# Comparing nanobody variants against a YARHG domain protein

The target is a YARHG domain-containing protein from Sphingobacteriaceae.

Target sequence: MRKLILLILMLCGFTTFAQKKTKDLNYYYYSAKQDPSFVAYLKAKKEFDDKKTDFRLPKSEEAVREIEQNRDKIMRNEKTYAEFLSKHGMKNAGEYSSLWFGQLTALKSFLKKNPEFSSLSAKERQDIIDKWYFSGEFK

Starting nanobody, numbered sequentially along the chain: EVQLVESGGGLVQPGGSLTLSCAASGFTLSDYDMAWYRQAPGKKRELVAFIRKSGTTYYMDSVKGRFTISRDNAKNSVYLQMNSLRAEDTAVYYCAADLVRIGFLSWGQGTLVTVSS

This is the structural model for those sequences.
């Protein structure tokens, strides 16, 4: 959980020093698509992104500040995240939380299977993910 | 209160151009990834263009080369330059802030773009 949260932060713009990669970025770009776990992640991310517009997300500065200041407690698991969302007025918060954690679990599984991909910088990983995701060529 | 306000929509002929603007208030735009979505009548909202806080941009295939997303963090604003407009680009366009860290997505009220001869 803690390592996945740190990885999410790296994907959201935190930078860390990446380990030296053994191959150029084109290798990682094309090999990622051939791994079924990467495709599973992209599909889970797309399902979450497609369905998230069906939910009423909190908009108050107070709600956003509360979760940002208490992220480790609130986003510990599906139950704690769902409770927070429900507290702030989301109907079907369990479903939303399950979708969000579902895509995170898929990403974690891919990264565990692919340590060379995990050693890329946060920007390099995100660029590869984004190129495949926004291409739509993963169905 | 967190607000995103879109503007710049209107009626334009095919082949024409429009610039959409999105003004953010209640948060610092430079901390978030930003996007434009659109929703045509009877259709689900779809992502049009996406800009990371790093400045990297992505587009859906049907708008590549015609649309440009940009951000001006000093003005707390995001823009969508739309060129070579087509009838199928007719939709309500929404600015969105992607708060990926916490799994949130915030929307504005939208601005209507109509492409019609």

All structures and effects on binding described here are computed, and none has been tested experimentally.

## CDR3 and CDR1

Round 1 makes the mutation F104L in the nanobody's CDR3 loop, and the result is a better predicted binder. Phe104 rests against the target's Leu57, Pro58, Val64 and Leu85. Leu104 keeps Leu57 and meets target Tyr96, while the binder's Ile102 picks up Val64. A smaller, more flexible hydrophobic side chain may let the loop settle more comfortably on this greasy patch. This variant becomes the parent sequence.

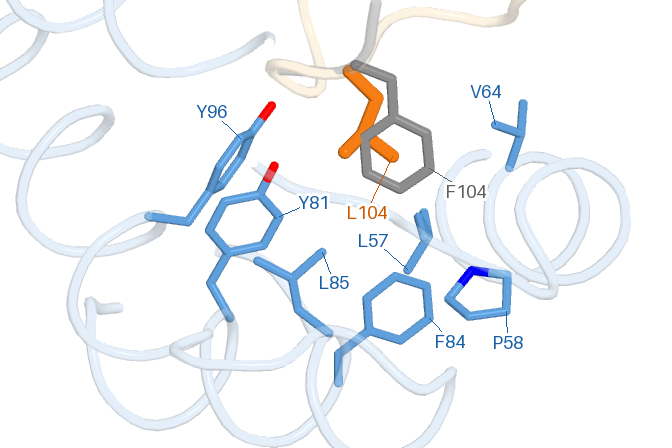
F104L near target Leu57, Val64, Leu85 and Tyr96, with the old side chain in gray, the new one in orange and target residues in blue. Throughout, dashed lines are the polar contacts of just the one model drawn; a bond that most other predictions lack is treated as absent in the text.

Round 2 tries I102L in the same loop, which is predicted to impair binding. Ile102 touches target Val64, Ile67 and Met75, and its backbone hydrogen-bonds to Tyr81. Leu102 keeps only Ile67 and adds target Phe84, and the binder's Tyr37 comes away from target Thr53. Since leucine and isoleucine differ only in branching, shape seems to matter here as well as hydrophobicity. Ile102 stays.

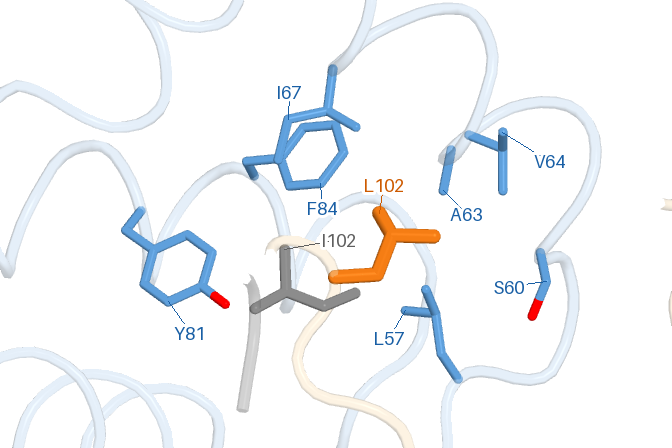
I102L, with the old binder laid onto the new pose, among target Val64, Ile67, Tyr81 and Phe84.

In round 3, Y32R in CDR1 leaves predicted binding about the same. Tyrosine and arginine both just graze target Glu68, so the added positive charge forms no salt bridge with it. The binder's Ile102 also loses target Val64, suggesting that this contact is dispensable. The parent sequence is unchanged.

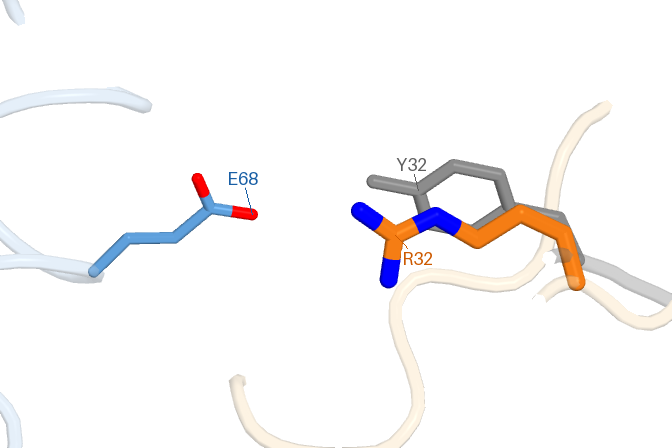
Y32R beside target Glu68.

## The CDR2 and CDR3 contact patches

Round 4 pairs Y58E in CDR2 with L99V in CDR3, giving a far poorer predicted binder. In the parent, Tyr58 lies against Asp130 and Phe134 on a target helix, and Leu99 touches target Val64. The variant cannot be placed reliably, so its contacts are unknown. Glutamate might be repelled by Asp130, and valine might fall short of Val64, but the effects cannot be separated. Neither mutation is kept.

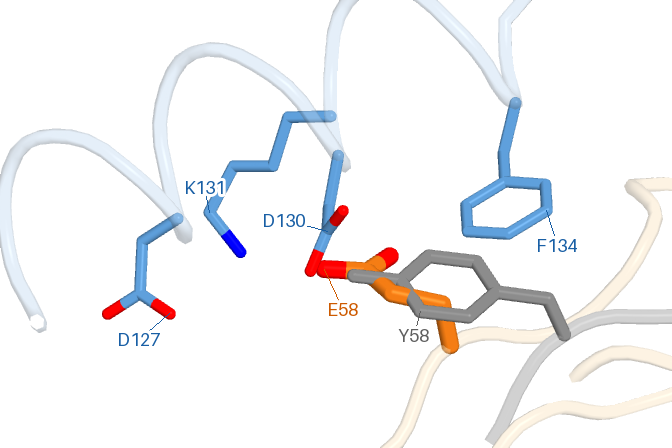
Y58E near target Asp127, Asp130, Lys131 and Phe134.

With G103P and L105I, both in CDR3, the round 5 variant is predicted to bind worse. Gly103 makes a backbone hydrogen bond to target Tyr96, whereas proline, which has no amide hydrogen, only leans on that residue. Leu105 lies along target Lys52, but Ile105 merely brushes target Leu57. The binder's Ile102 also loses its bond to target Tyr81, although its Tyr32 gains one to target Glu68. Losing the loop's backbone anchors is a plausible cause, and the pair is dropped.

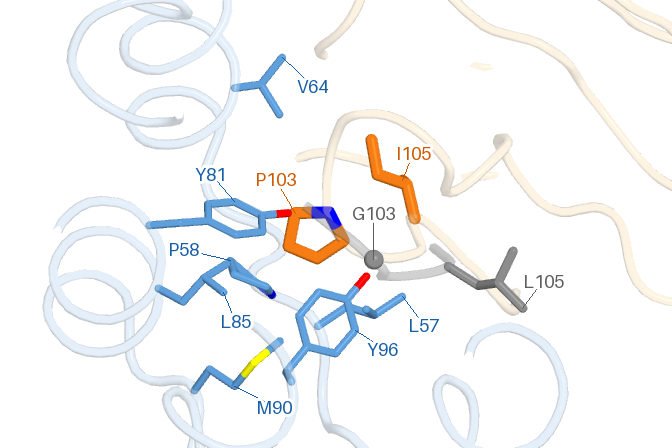
G103P and L105I, with the old binder laid onto the new pose, near target Leu57, Tyr81 and Tyr96.

Round 6 introduces R52E in CDR2 and R101D in CDR3, which together are predicted to impair binding severely. The parent's Arg52 forms a salt bridge with target Asp130 and rests on Gln126. Its Arg101 makes a backbone hydrogen bond to target Arg71, despite their like charges. Aspartate could in principle ease that repulsion, but glutamate at 52 would face another acid, which may be the greater cost. No dependable pose emerges to settle the question, and both arginines stay.

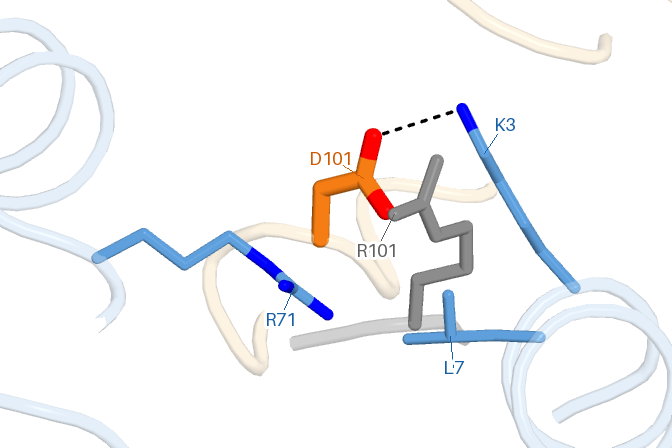
R101D with target Arg71, Lys3 and Leu7.

Round 7 combines R52K and G103A, and the variant is predicted to bind far worse. The new lysine bridges to target Asp127 and Asp130 but gives up Gln126. Ala103 retains the backbone bond to target Tyr96 and adds contact with Trp100. These contacts look reasonable and do not explain so large a drop, though the pose shifts and the binder's Ile102 leaves target Val64. Even conservative substitutions can be costly in combination, and these are set aside.

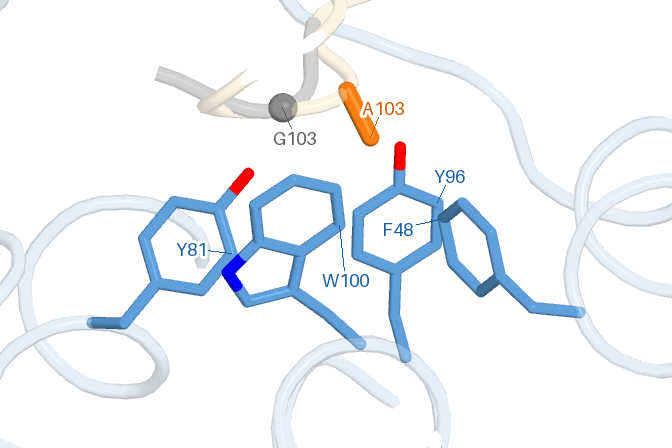
G103A among target Phe48, Tyr81, Tyr96 and Trp100.

## CDR3 along the target's helices and loop

Round 8 brings Y32Q in CDR1 and L99F in CDR3, a pair predicted to improve binding. Gln32 has no lasting contact, where tyrosine only skimmed target Glu68. Position 99 moves from target Val64 to Leu57, in a target loop. Elsewhere, the binder's Asp98 gains a salt bridge to target Lys52, its Leu104 reaches target Leu85 and its Glu1 meets target Lys59, while Ile102 loses Val64. The larger ring may reseat CDR3, although neither mutation is tested alone. Both enter the parent sequence.

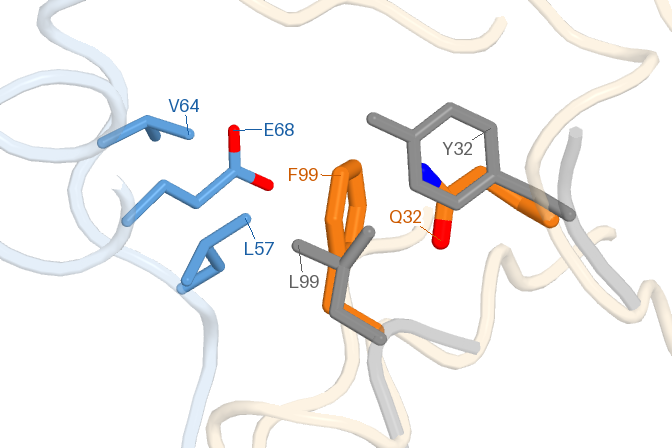
L99F and Y32Q with target Leu57, Val64 and Glu68.

In round 9, R52Y and L104D produce a far poorer predicted binder. The parent's Leu104 sits among target Leu57, Leu85 and Tyr96, where burying a charge would probably be expensive. Tyrosine at 52, meanwhile, cannot reproduce arginine's salt bridge to target Asp130. Either could contribute, but the variant's placement is too uncertain to read contacts from. The parent sequence stands.

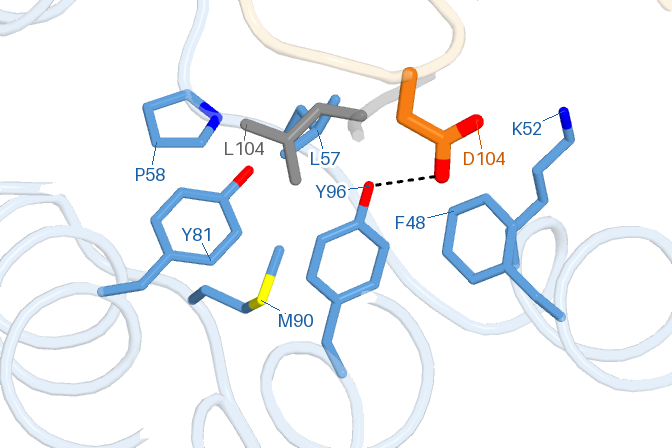
L104D surrounded by target residues including Lys52, Leu57, Tyr81 and Tyr96.

Round 10 changes CDR3 with D98E and I102Y, and this variant is predicted to bind better. Glu98 preserves the salt bridge to target Lys52 with a longer side chain. Tyr102 keeps isoleucine's contacts with target Ile67, Glu68 and Met75 and the backbone bond to Tyr81, and also lies against Arg71.

The pose shifts as well. In the nanobody framework, Lys44 gains a salt bridge to target Asp54, Arg45 a backbone hydrogen bond to target Thr53, and Val2 a contact with target Glu61. The binder's N-terminus leaves target Lys59, and its Leu47 leaves target Phe134. Broader packing at 102 and the new framework contacts may both help, but the credit belongs to the pair, which is carried forward.

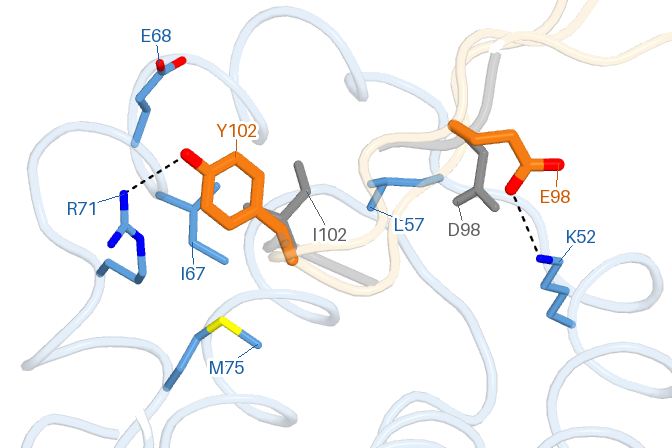
I102Y and D98E with target Lys52, Ile67, Glu68, Arg71 and Met75.

V100L and L105Y, the CDR3 mutations of round 11, are predicted to impair binding. Binder position 100 hardly reaches target Trp100 with either side chain. Tyr105 keeps leucine's contact with target Lys52, adds Tyr96, and hydrogen-bonds to the target backbone at Lys52 and Phe55. The framework gains contacts too, including Leu47 with target Phe134. Nothing here accounts for the decline, a reminder that extra contacts need not mean a better design. Both mutations are discarded.

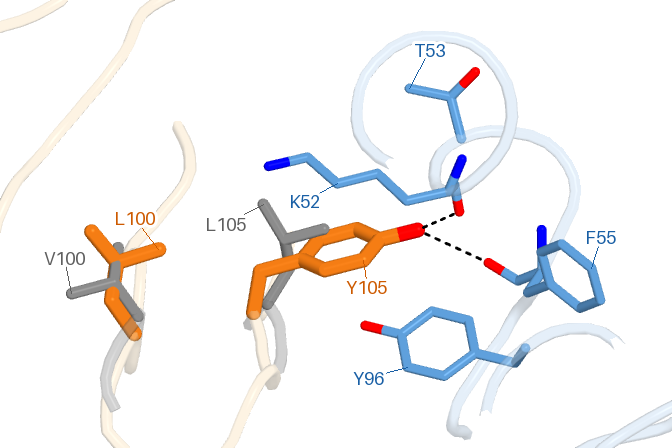
L105Y and V100L with target Lys52, Thr53, Phe55 and Tyr96.

## Polar and hydrophobic contacts in CDR2 and CDR3

Round 12 tests R52Y with E98S and yields a poorer predicted binder. Tyr52 touches and hydrogen-bonds to target Asp130, replacing arginine's salt bridge and its contact with Gln126. Ser98 finds no stable partner, whereas glutamate paired with target Lys52. The binder's Phe50 also slips off target Phe134. Giving up charge pairing in both loops is a likely explanation, though each mutation's share is unknown. Arg52 and Glu98 remain.

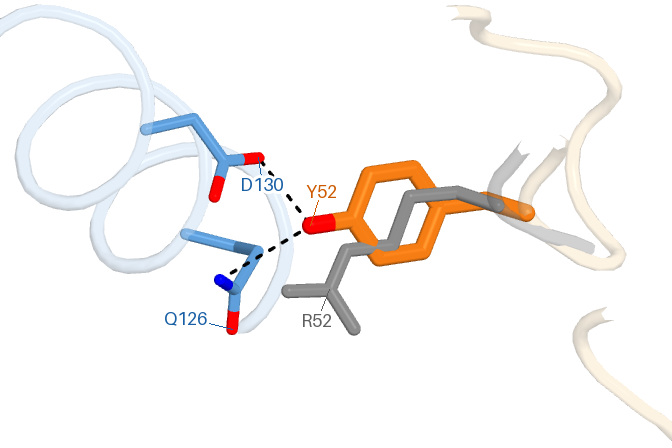
R52Y beside target Gln126 and Asp130.

The round 13 variant, carrying G103D and L104V, is predicted to bind far worse. Asp103 holds on to the backbone bond with target Tyr96 and adds contact with Trp100, while Val104 touches target Leu57 as leucine did. The binder's Ser106 loses its hydrogen bond to target Ser60. That seems too little for such a drop, so the cost may lie in placing a charge among aromatic residues or in restricting the loop's backbone. Neither mutation is adopted.

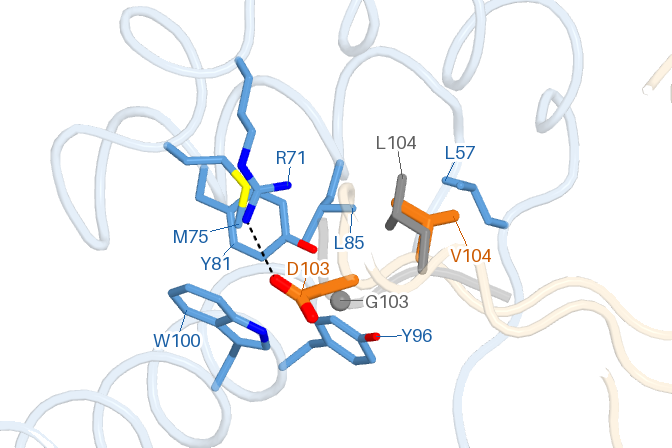
G103D and L104V near target Leu57, Tyr81, Tyr96 and Trp100.

Round 14 makes T56Q in CDR2 and L105Q in CDR3, with essentially no change in predicted binding. Neither threonine nor glutamine at 56 engages the target consistently. Gln105 lies against target Lys52 as leucine did, which suggests that this contact does not require a fully hydrophobic side chain. The parent sequence is retained.

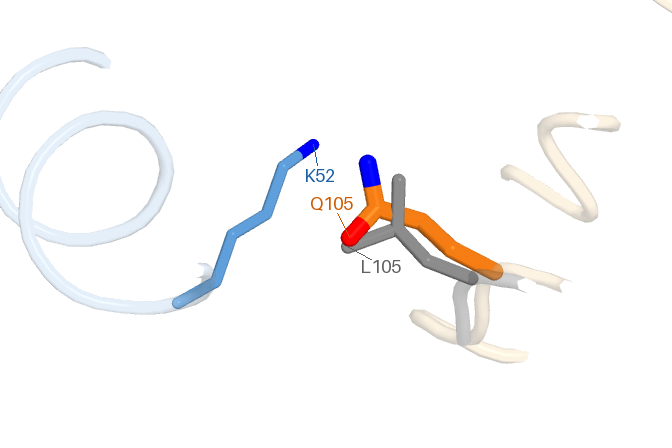
L105Q beside target Lys52.

In round 15, Y58W in CDR2 and F99Y in CDR3 give a variant predicted to bind about as well as the parent. Trp58 stays on target Phe134 but leaves Asp130, and Tyr99 touches target Val64, as Phe99 does in the current parent. The binder's Ser54 gains target Lys123, and its Tyr102 gains Val64. Both mutated sites appear to tolerate another aromatic ring, at least together, but the pair is not carried forward.

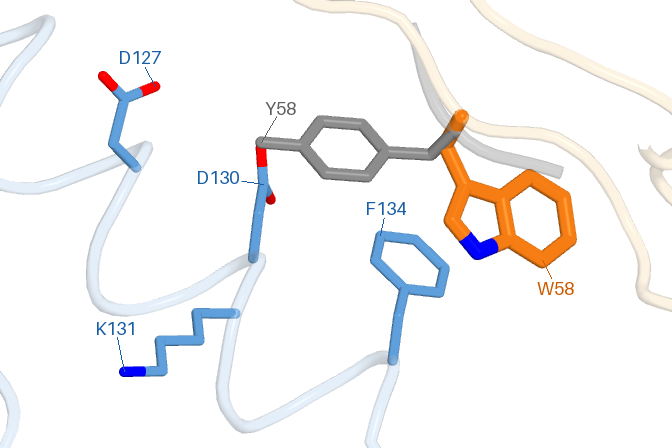
Y58W near target Asp127, Asp130, Lys131 and Phe134.

## The whole interface

The top-ranked design is the round 10 variant, which carries Y32Q, D98E, L99F, I102Y and F104L. It is a far better predicted binder than the starting nanobody, and its interface is modeled with confidence.

Its sequence: EVQLVESGGGLVQPGGSLTLSCAASGFTLSDQDMAWYRQAPGKKRELVAFIRKSGTTYYMDSVKGRFTISRDNAKNSVYLQMNSLRAEDTAVYYCAAEFVRYGLLSWGQGTLVTVSS

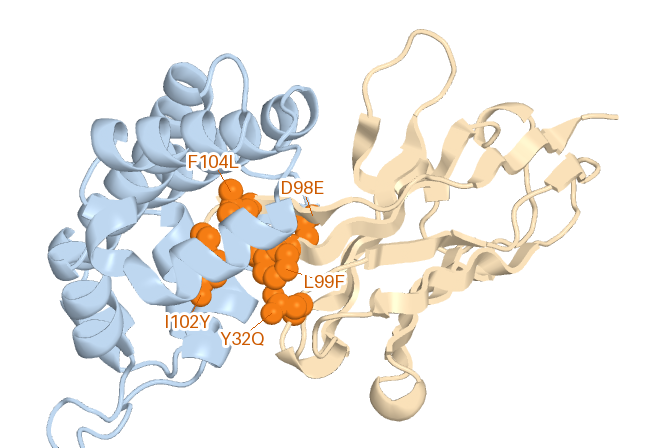
The whole final complex, with the target in pale blue, the binder in pale orange and side chains that differ from the start as orange spheres.

The predictions favor a binder whose CDR3 carries much of the interface. Tyr102 spreads over target Ile67, Glu68, Arg71 and Met75, an aromatic residue at 99 covers target Val64, and Leu104 sits on target Leu57. Glycine is preferred at 103, and the backbone at 102 and 103 bonds to target Tyr81 and Tyr96. Of the mutations kept, only F104L is supported in isolation.

Around that core, the models favor complementary charges: the binder's Arg52 with target Asp130, an acid at 98 with target Lys52, and framework Lys44 with target Asp54. Aromatic rings at binder positions 50 and 58 cover target Phe134. Positions 32 and 56 look permissive, and 105 accepts leucine or glutamine.

The predictions argue against leucine at 102. On the less direct evidence of paired mutations, they also disfavor replacing Arg52 or Gly103, putting an acid at 58 or 104, and using isoleucine or tyrosine at 105.